# Designing a minibinder against a non-canonical purine NTP pyrophosphatase

The target is a Patescibacteria group non-canonical purine NTP pyrophosphatase.

Target sequence: MITLVTGNPDKLVELQSIMIDVELVARVVDVPEIQSMDLEEIVRAKVRAAYAAVGSPVIVEDVSFEIAALGGMPGPFVKFWAKTAGYEPALIVCETLGNSAATARCGSAYFDGERLEYAESVVAGHLGPRTEGEGFGFDFYFVPEGYDRTFAELGREIKNQISHRALSLRMLKEKL

Starting binder: MSKKEKLKKEIRRINEEFYEQMQEEQEKNENHGDDDDDDDYDEDDDDDDDYGDSGLDKLIMKMFRKFQKVLLRFPKELRQ

Structure prediction before any mutation:
């Protein structure tokens, strides 16, 4: 049994859907997080801190959302961006500059006190007008490459097959 | 300078300011500096008690609210 440690309840539903064939117990635990532009550094530190708090095998993950017209912002600070600037002003800038490219990146890690595994996946795409659908955060705006719909429009079932989070967790699971 | 070039320059300036502020705050915390006067962020912030309380978290949100204000100032005048 592996503990999924997250401080964000929006992530919990998605992570359980991706990892339905793994016995997970989800916990909301206040884990110290470092603030860095290097996602791997953040996730590696996070998994060690989560293990220290839980005392048994843990998985953590974190996301970087990188909007080309904004010079790669917000990057790993996406949770703060979502609560403050949001994506409507970013859309205006993307349209003004003629560049809507965006990248969703997820790093995931496992630590059991002895063995640390890390996996990272990237999904290219673009930022588009807000849509309806199911999801959270940038899901209502991000259109993955190869599709003409946002993550929110595609829905959880398709998102769980193609998203940065799904890919990263599957790669991580293969290492276990 | 075209309107697009002005916007690109402003975005670069704000990004550079963000990285500088982040680095200064991290160095201050590592050095245990006593000028931890987190003064301030502005009172326009209505927030935000439901976040982590670190000075760095507050700085990030303050800078992103500044980012938002800049991005919203030029919606129409920045189009060709």
């Amino acid at each position: 049994m592996i503990t999924l440690v997250t401080g964000n309840p929006d992530k919990l539903v998605e992570l359980q859907s991706i990892m339905i064939d793994v016995e997970l117990v989800a916990r909301v635990v206040d884990v110290p997080e470092i603030q860095s532009m290097d996602l791997e550094e953040i996730v590696r530190a996070k998994v060690r801190a989560a293990y220290a708090a839980v005392g048994s095998p843990v998985i953590v993950e974190d996301v970087s959302f990188e909007i080309a017209a904004l010079g790669g912002m917000p990057g790993p600070f996406v949770k703060f961006w979502a609560k403050t600037a949001g994506y409507e002003p970013a859309l205006i800038v993307c349209e003004t500059l003629g560049n809507s490219a965006a990248t969703a990146r997820c790093g995931s890690a496992y630590f059991d006190g002895e063995r640390l595994e890390y996996a990272e996946s990237v999904v290219a795409g673009h930022l588009g007008p807000r849509t309806e659908g199911e999801g959270f955060g940038f899901d209502f705006y991000f259109v993955p490459e190869g599709y003409d719909r946002t993550f929110a429009e595609l829905g959880r079932e398709i998102k769980n097959q193609i998203s940065h989070r799904a890919l990263s967790l599957r790669m991580l699971k293969e290492k276990l | 300078m075209s309107k697009k070039e002005k916007l690109k320059k402003e975005i670069r300036r704000i990004n550079e300011e963000f990285y500088e502020q982040m680095q200064e705050e991290q160095e201050k915390n590592e050095n245990h500096g006593d000028d931890d006067d987190d003064d301030d962020y502005d009172e326009d912030d209505d927030d935000d008690d439901d976040y982590g309380d670190s000075g760095l978290d507050k700085l990030i949100m303050k800078m992103f609210r500044k980012f938002q204000k800049v991005l919203l100032r030029f919606p129409k005048e920045l189009r060709q």

All structures and outcomes here are computed predictions, and real binding may differ.

## Trial 1

The binder takes arginine in place of Lys8, which touches target Leu97, and phenylalanine in place of Leu71, which touches target Leu70, Trp81, Pro89 and Val93. Is this pair affinity-enhancing, affinity-reducing or affinity-neutral?

It is predicted to be affinity-reducing. Arg8 keeps its contact, but Phe71 misses Leu70 and Trp81, suggesting a poorer fit in this particular variant. The starting binder remains the parent sequence, the best design so far.

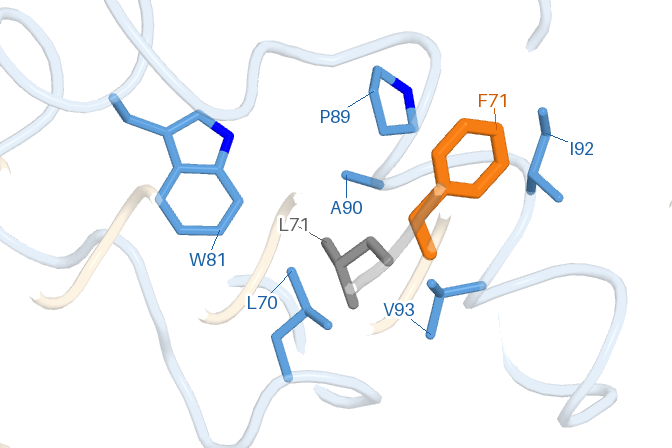
Phenylalanine (orange) in place of Leu71 (gray), with target residues including Leu70, Trp81, Pro89 and Val93 in blue. Dashes in these pictures mark polar contacts in a single prediction; some don't hold up in repeat predictions, and the text doesn't count them.

## Trial 2

Arginine goes in place of Gln68, which hydrogen-bonds to the target's Thr84 backbone and touches Ala85, and glycine in place of Pro75, beside target Ile92. How is the thermodynamic favourability of binding affected?

Predicted favourability goes up, and both mutations enter the parent sequence. Arg68 bonds to the Ala85 backbone and reaches Pro89. Gly75 only grazes Ile92, but binder Leu78 now meets target Thr96. Arginine's reach may help, as may removing a proline from the helix.

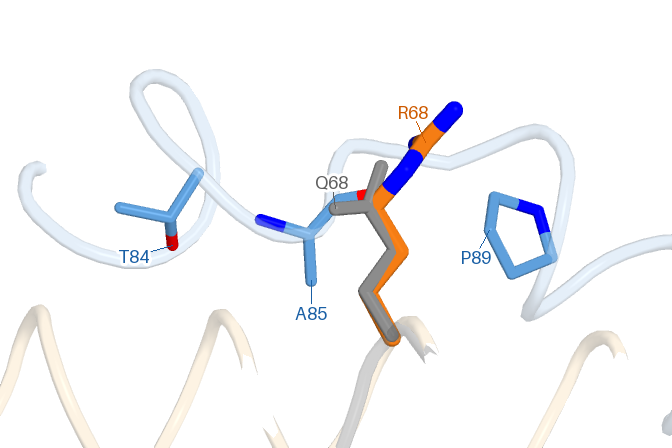
Arginine in place of Gln68, near target Thr84, Ala85 and Pro89.

## Trial 3

Glutamine goes in place of both Ile60, which contacts target Gln35, Phe77 and Phe80, and Phe64, which contacts target Pro74, Phe77, Phe80 and Trp81. Does this leave binding unchanged?

No, predicted binding drops sharply, and no reliable complex emerges. Polar amides probably cover this aromatic patch poorly.

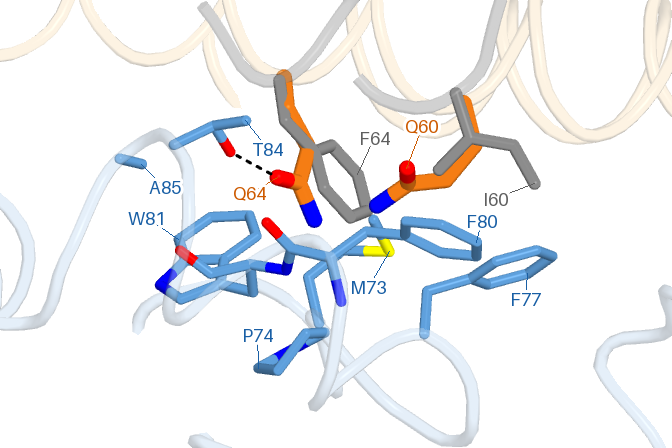
Glutamines in place of Ile60 and Phe64, near target Phe77, Phe80 and Trp81.

## Trial 4

Threonine goes in place of Ile11, against target Leu70, and glutamine in place of Arg79, which forms a salt bridge with target Glu95. Does this compromise binding relative to the parent sequence?

Yes, severely, in the prediction. Thr11 still touches Leu70, but the salt bridge disappears and the binder shifts, parting its Phe67 from target Trp81 and its Leu71 from target Leu70. Lost hydrophobic bulk or lost charge could contribute.

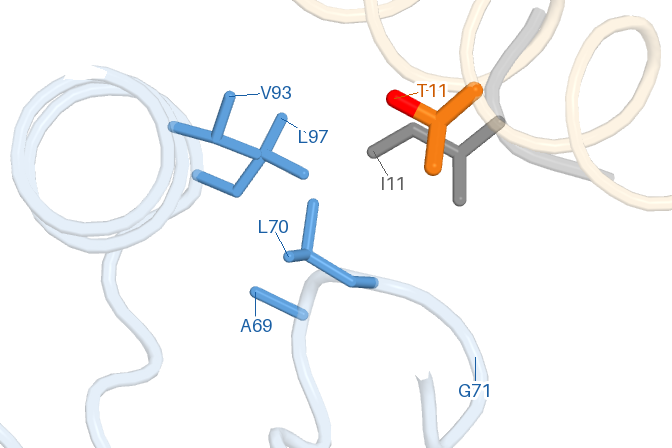
Threonine in place of Ile11, near target Leu70, Val93 and Leu97.

## Trial 5

Tryptophan goes in place of Phe64, on the target's aromatic patch, and isoleucine in place of Leu78, against target Thr96. Does the variant still hold on as well as before?

No, its modelled hold is much weaker. Both positions keep their partners, and Trp64 adds Met73, but binder Phe67, Arg68 and Leu71 each lose a contact. The larger ring may prop its neighbours away.

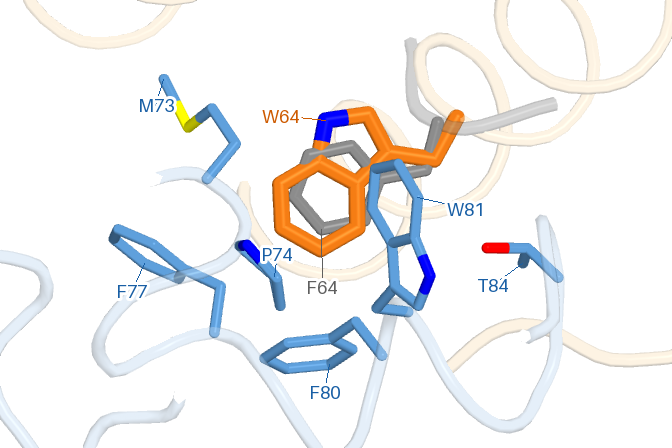
Tryptophan in place of Phe64, near target Met73, Phe77, Phe80 and Trp81.

## Trial 6

Tyrosine goes in place of Leu56, beside target Gln35, and arginine in place of Phe64, on the aromatic patch. Would you class this as enhancing, reducing or neutral for affinity?

It strongly reduces predicted affinity, leaving no dependable bound arrangement. Burying a charge among hydrophobic rings is a likely cause, though tyrosine may contribute.

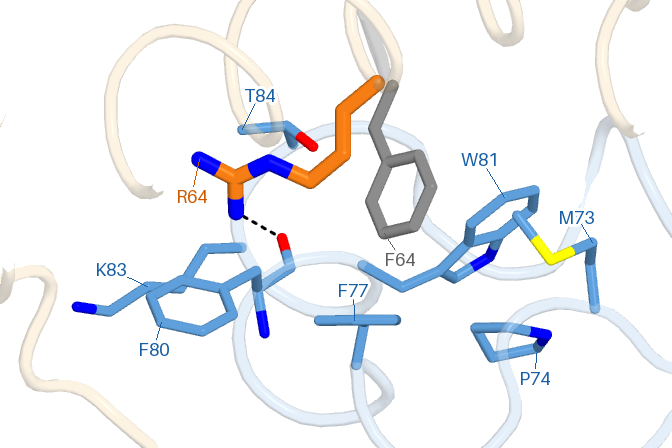
Arginine in place of Phe64, near target Pro74, Phe77, Phe80 and Trp81.

## Trial 7

Serine goes in place of Asn15, which hydrogen-bonds to the target's Leu70 backbone and touches Met73, and tyrosine in place of Leu56, beside target Gln35. What happens to the favourability of binding?

Computed favourability falls steeply. Tyr56 keeps its contact, but Ser15, probably too short, loses the hydrogen bond. Further along the first helix, binder Phe18, Met22 and Gln26 also lose contacts.

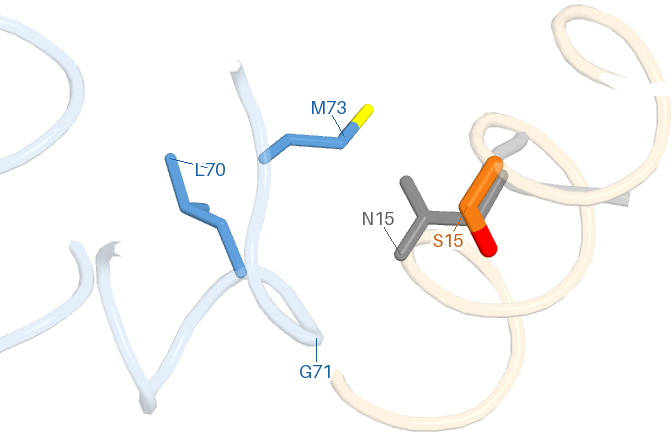
Serine in place of Asn15, near target Leu70, Gly71 and Met73.

## Trial 8

Valine goes in place of Asn15, the partner of the target's Leu70 backbone, and leucine in place of Met61, against target Phe80 and Thr84. Does binding stay the same?

No, it is expected to go down. Val15 touches Met73 but has no side-chain hydrogen-bonding group, while the shorter Leu61 misses Thr84. Either loss could matter.

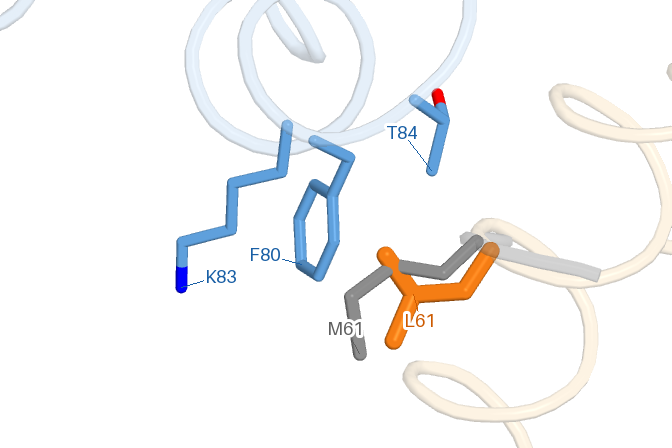
Leucine in place of Met61, near target Phe80, Lys83 and Thr84.

## Trial 9

Serine again goes in place of Asn15, by target Leu70, now with valine in place of Leu72, against target Pro89. Is binding compromised?

Yes, predicted binding weakens. Val72 keeps its contact and binder Lys4 gains a bond to the target's Thr96 backbone, but Ser15 again lacks asparagine's bond. The milder decline suggests that serine alone does not explain trial 7.

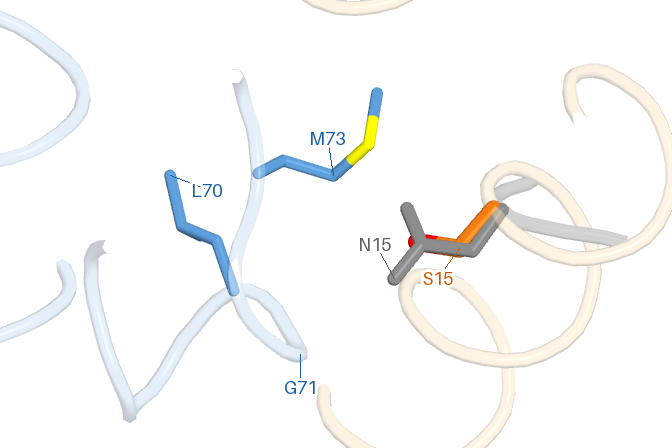
Serine in place of Asn15, beside target Leu70 and Met73.

## Trial 10

Leucine goes in place of Phe18, against target Met73 and Phe77, and aspartate in place of Leu71, among target Leu70, Trp81, Pro89 and Val93. Does the variant hold on as well as the parent sequence?

No, it is predicted to hold far less well, with no trustworthy placement. A carboxylate in this oily pocket is probably costly, and losing the ring at position 18 may add to that.

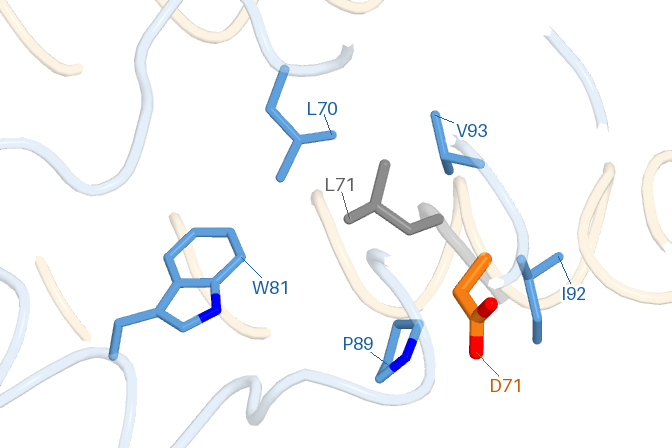
Aspartate in place of Leu71, laid onto the parent sequence's pose near target Leu70, Trp81, Pro89 and Val93.

## Trial 11

Methionine goes in place of Leu56, beside target Gln35, and histidine in place of Arg79, which pairs with target Glu95. Is this affinity-enhancing, affinity-reducing or affinity-neutral?

It is roughly neutral for predicted affinity, so the parent sequence stays. Met56 keeps its contact, while His79 makes no lasting one. The salt bridge seems dispensable, which points toward Thr11 in trial 4.

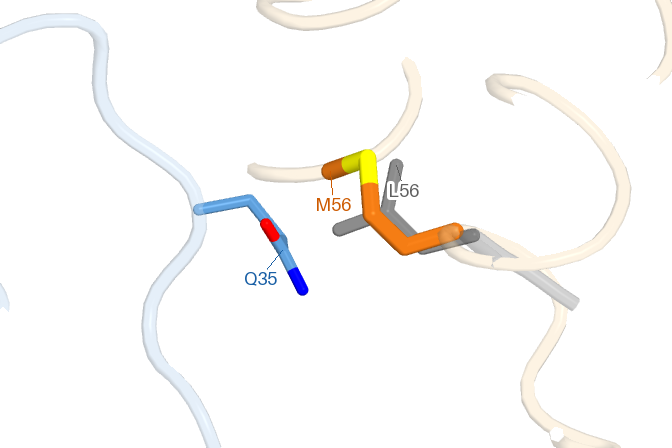
Methionine in place of Leu56, beside target Gln35.

## Trial 12

Leucine goes in place of Ile14, which has no stable target contact, and phenylalanine in place of Leu71, in the target's Leu70 pocket. How does the favourability of binding respond?

It rises in the prediction, and both mutations join the parent sequence. Leu14 stays off the target, Phe71 reaches Leu70, Trp81, Pro89 and Val93, and binder Phe74 gains target Thr96. The contrast with trial 1 suggests that the ring's fit depends on the surrounding binder residues.

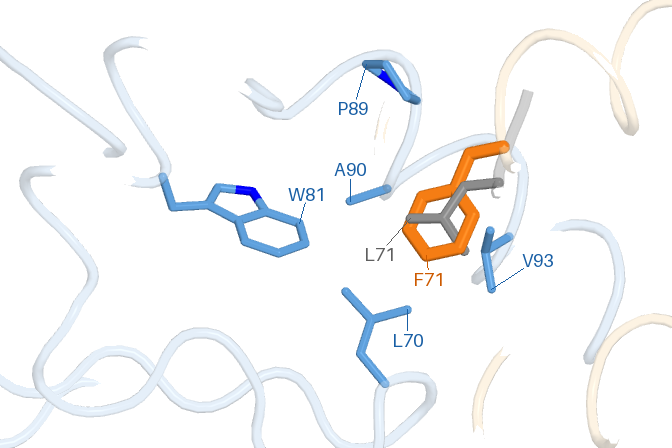
Phenylalanine in place of Leu71, near target Leu70, Trp81, Pro89 and Val93.

## Trial 13

Proline goes in place of Asn15, bonded to the target's Leu70 backbone, and methionine in place of Tyr51, a loop residue without a lasting target contact. Is binding left unchanged?

No, modelled binding goes down, although Met51 reaches target Lys79 and Phe80. Pro15 loses the hydrogen bond and may bend the first helix, whose Lys4 and Leu7 lose contacts.

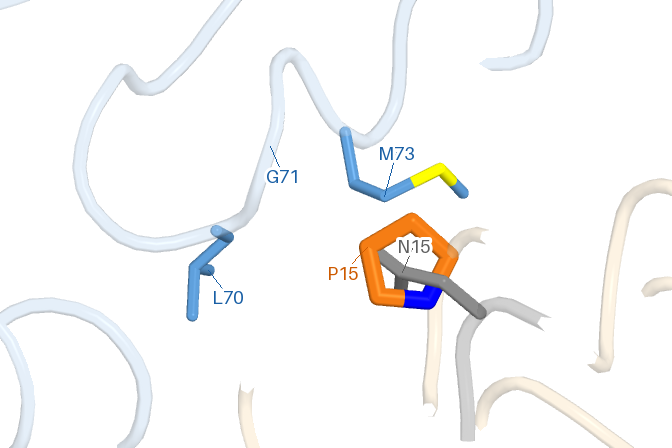
Proline in place of Asn15, near target Leu70, Gly71 and Met73.

## Trial 14

Arginine goes in place of both Tyr19, against target Met37 and Met73, and Lys58, which has no regular target partner. Does this compromise binding?

No, predicted binding about matches the parent sequence, which is retained. Neither arginine settles on the target, so the tyrosine's contacts seem expendable, or are offset by new ones from binder Lys4 and Phe64.

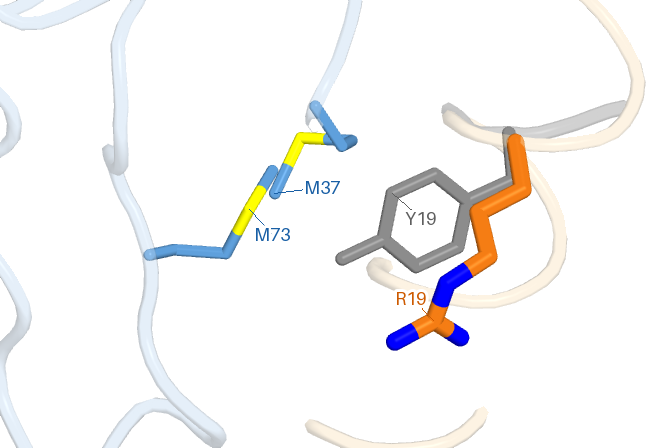
Arginine in place of Tyr19, near target Met37 and Met73.

## Trial 15

Alanine goes in place of Lys4, against target Leu97, and phenylalanine in place of Ile11, against target Leu70. Does the variant hold on as well as before?

No, its computed hold is far weaker. Ala4 merely brushes the target. Phe11 still touches Leu70, but its bulk may displace binder Asn15, which loses its hydrogen bond and its contact with target Met73.

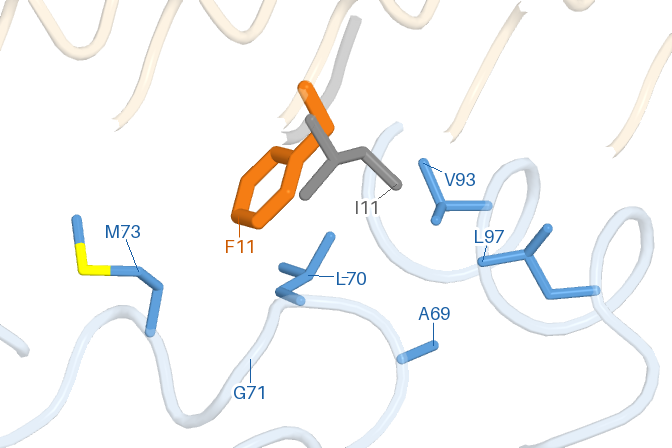
Phenylalanine in place of Ile11, near target Leu70, Gly71 and Met73.

## Trial 16

Phenylalanine goes in place of Leu56, beside target Gln35, and tyrosine in place of Phe67, against target Trp81. Does this enhance affinity, reduce it or leave it alone?

Expected affinity is about the same, and neither mutation is kept. Tyr67 adds target Met73 and Phe56 keeps Gln35, while binder Gln26, Asp57 and Ile60 lose Gln35. These changes may cancel out.

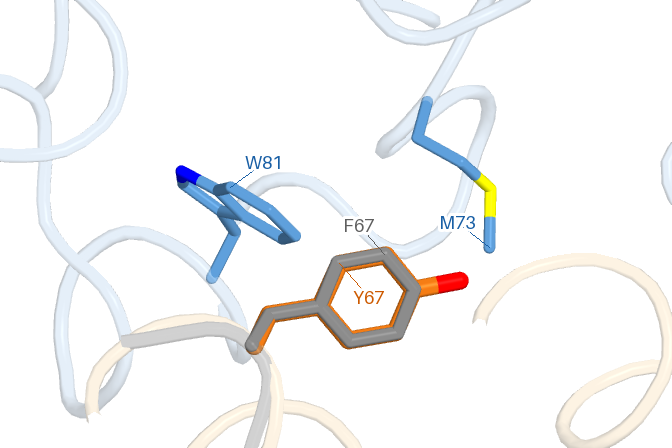
Tyrosine in place of Phe67, near target Met73 and Trp81.

## What this target wants

The best design, from trial 12, carries Leu14, Arg68, Phe71 and Gly75 and is predicted to bind far better than the starting binder.

Final binder: MSKKEKLKKEIRRLNEEFYEQMQEEQEKNENHGDDDDDDDYDEDDDDDDDYGDSGLDKLIMKMFRKFRKVFLRFGKELRQ

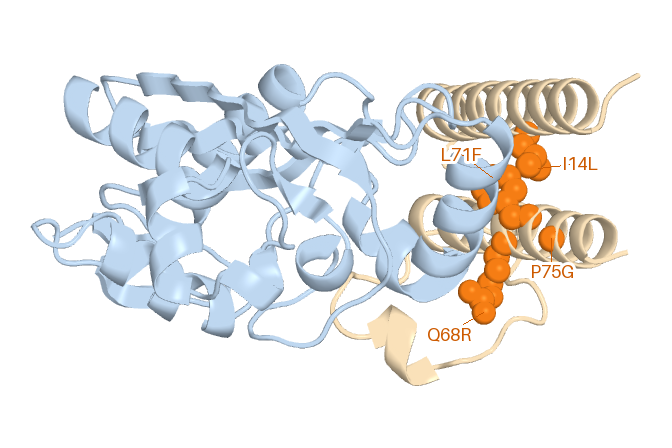
The final complex, with the target pale blue, the binder pale orange and the changed side chains as orange spheres.

Although paired mutations blur individual credit, the predictions favor a closely fitted hydrophobic face. Binder Ile60, Met61 and Phe64 cover the patch around target Phe77, Phe80 and Trp81. Binder Phe18 lies on target Met73 and Phe77, while Ile11 and, in the right surroundings, Phe71 meet target Leu70. They also favor hydrogen bonds to the target backbone from Asn15 and Arg68, the latter alongside Gly75. Binder positions 19, 56, 58, 67 and 79 tolerate some change.

The predictions argue against polar or charged side chains at binder positions 11, 60, 64 and 71, larger ones at 11 and 64, and replacing Asn15 with a residue that cannot keep its hydrogen bond.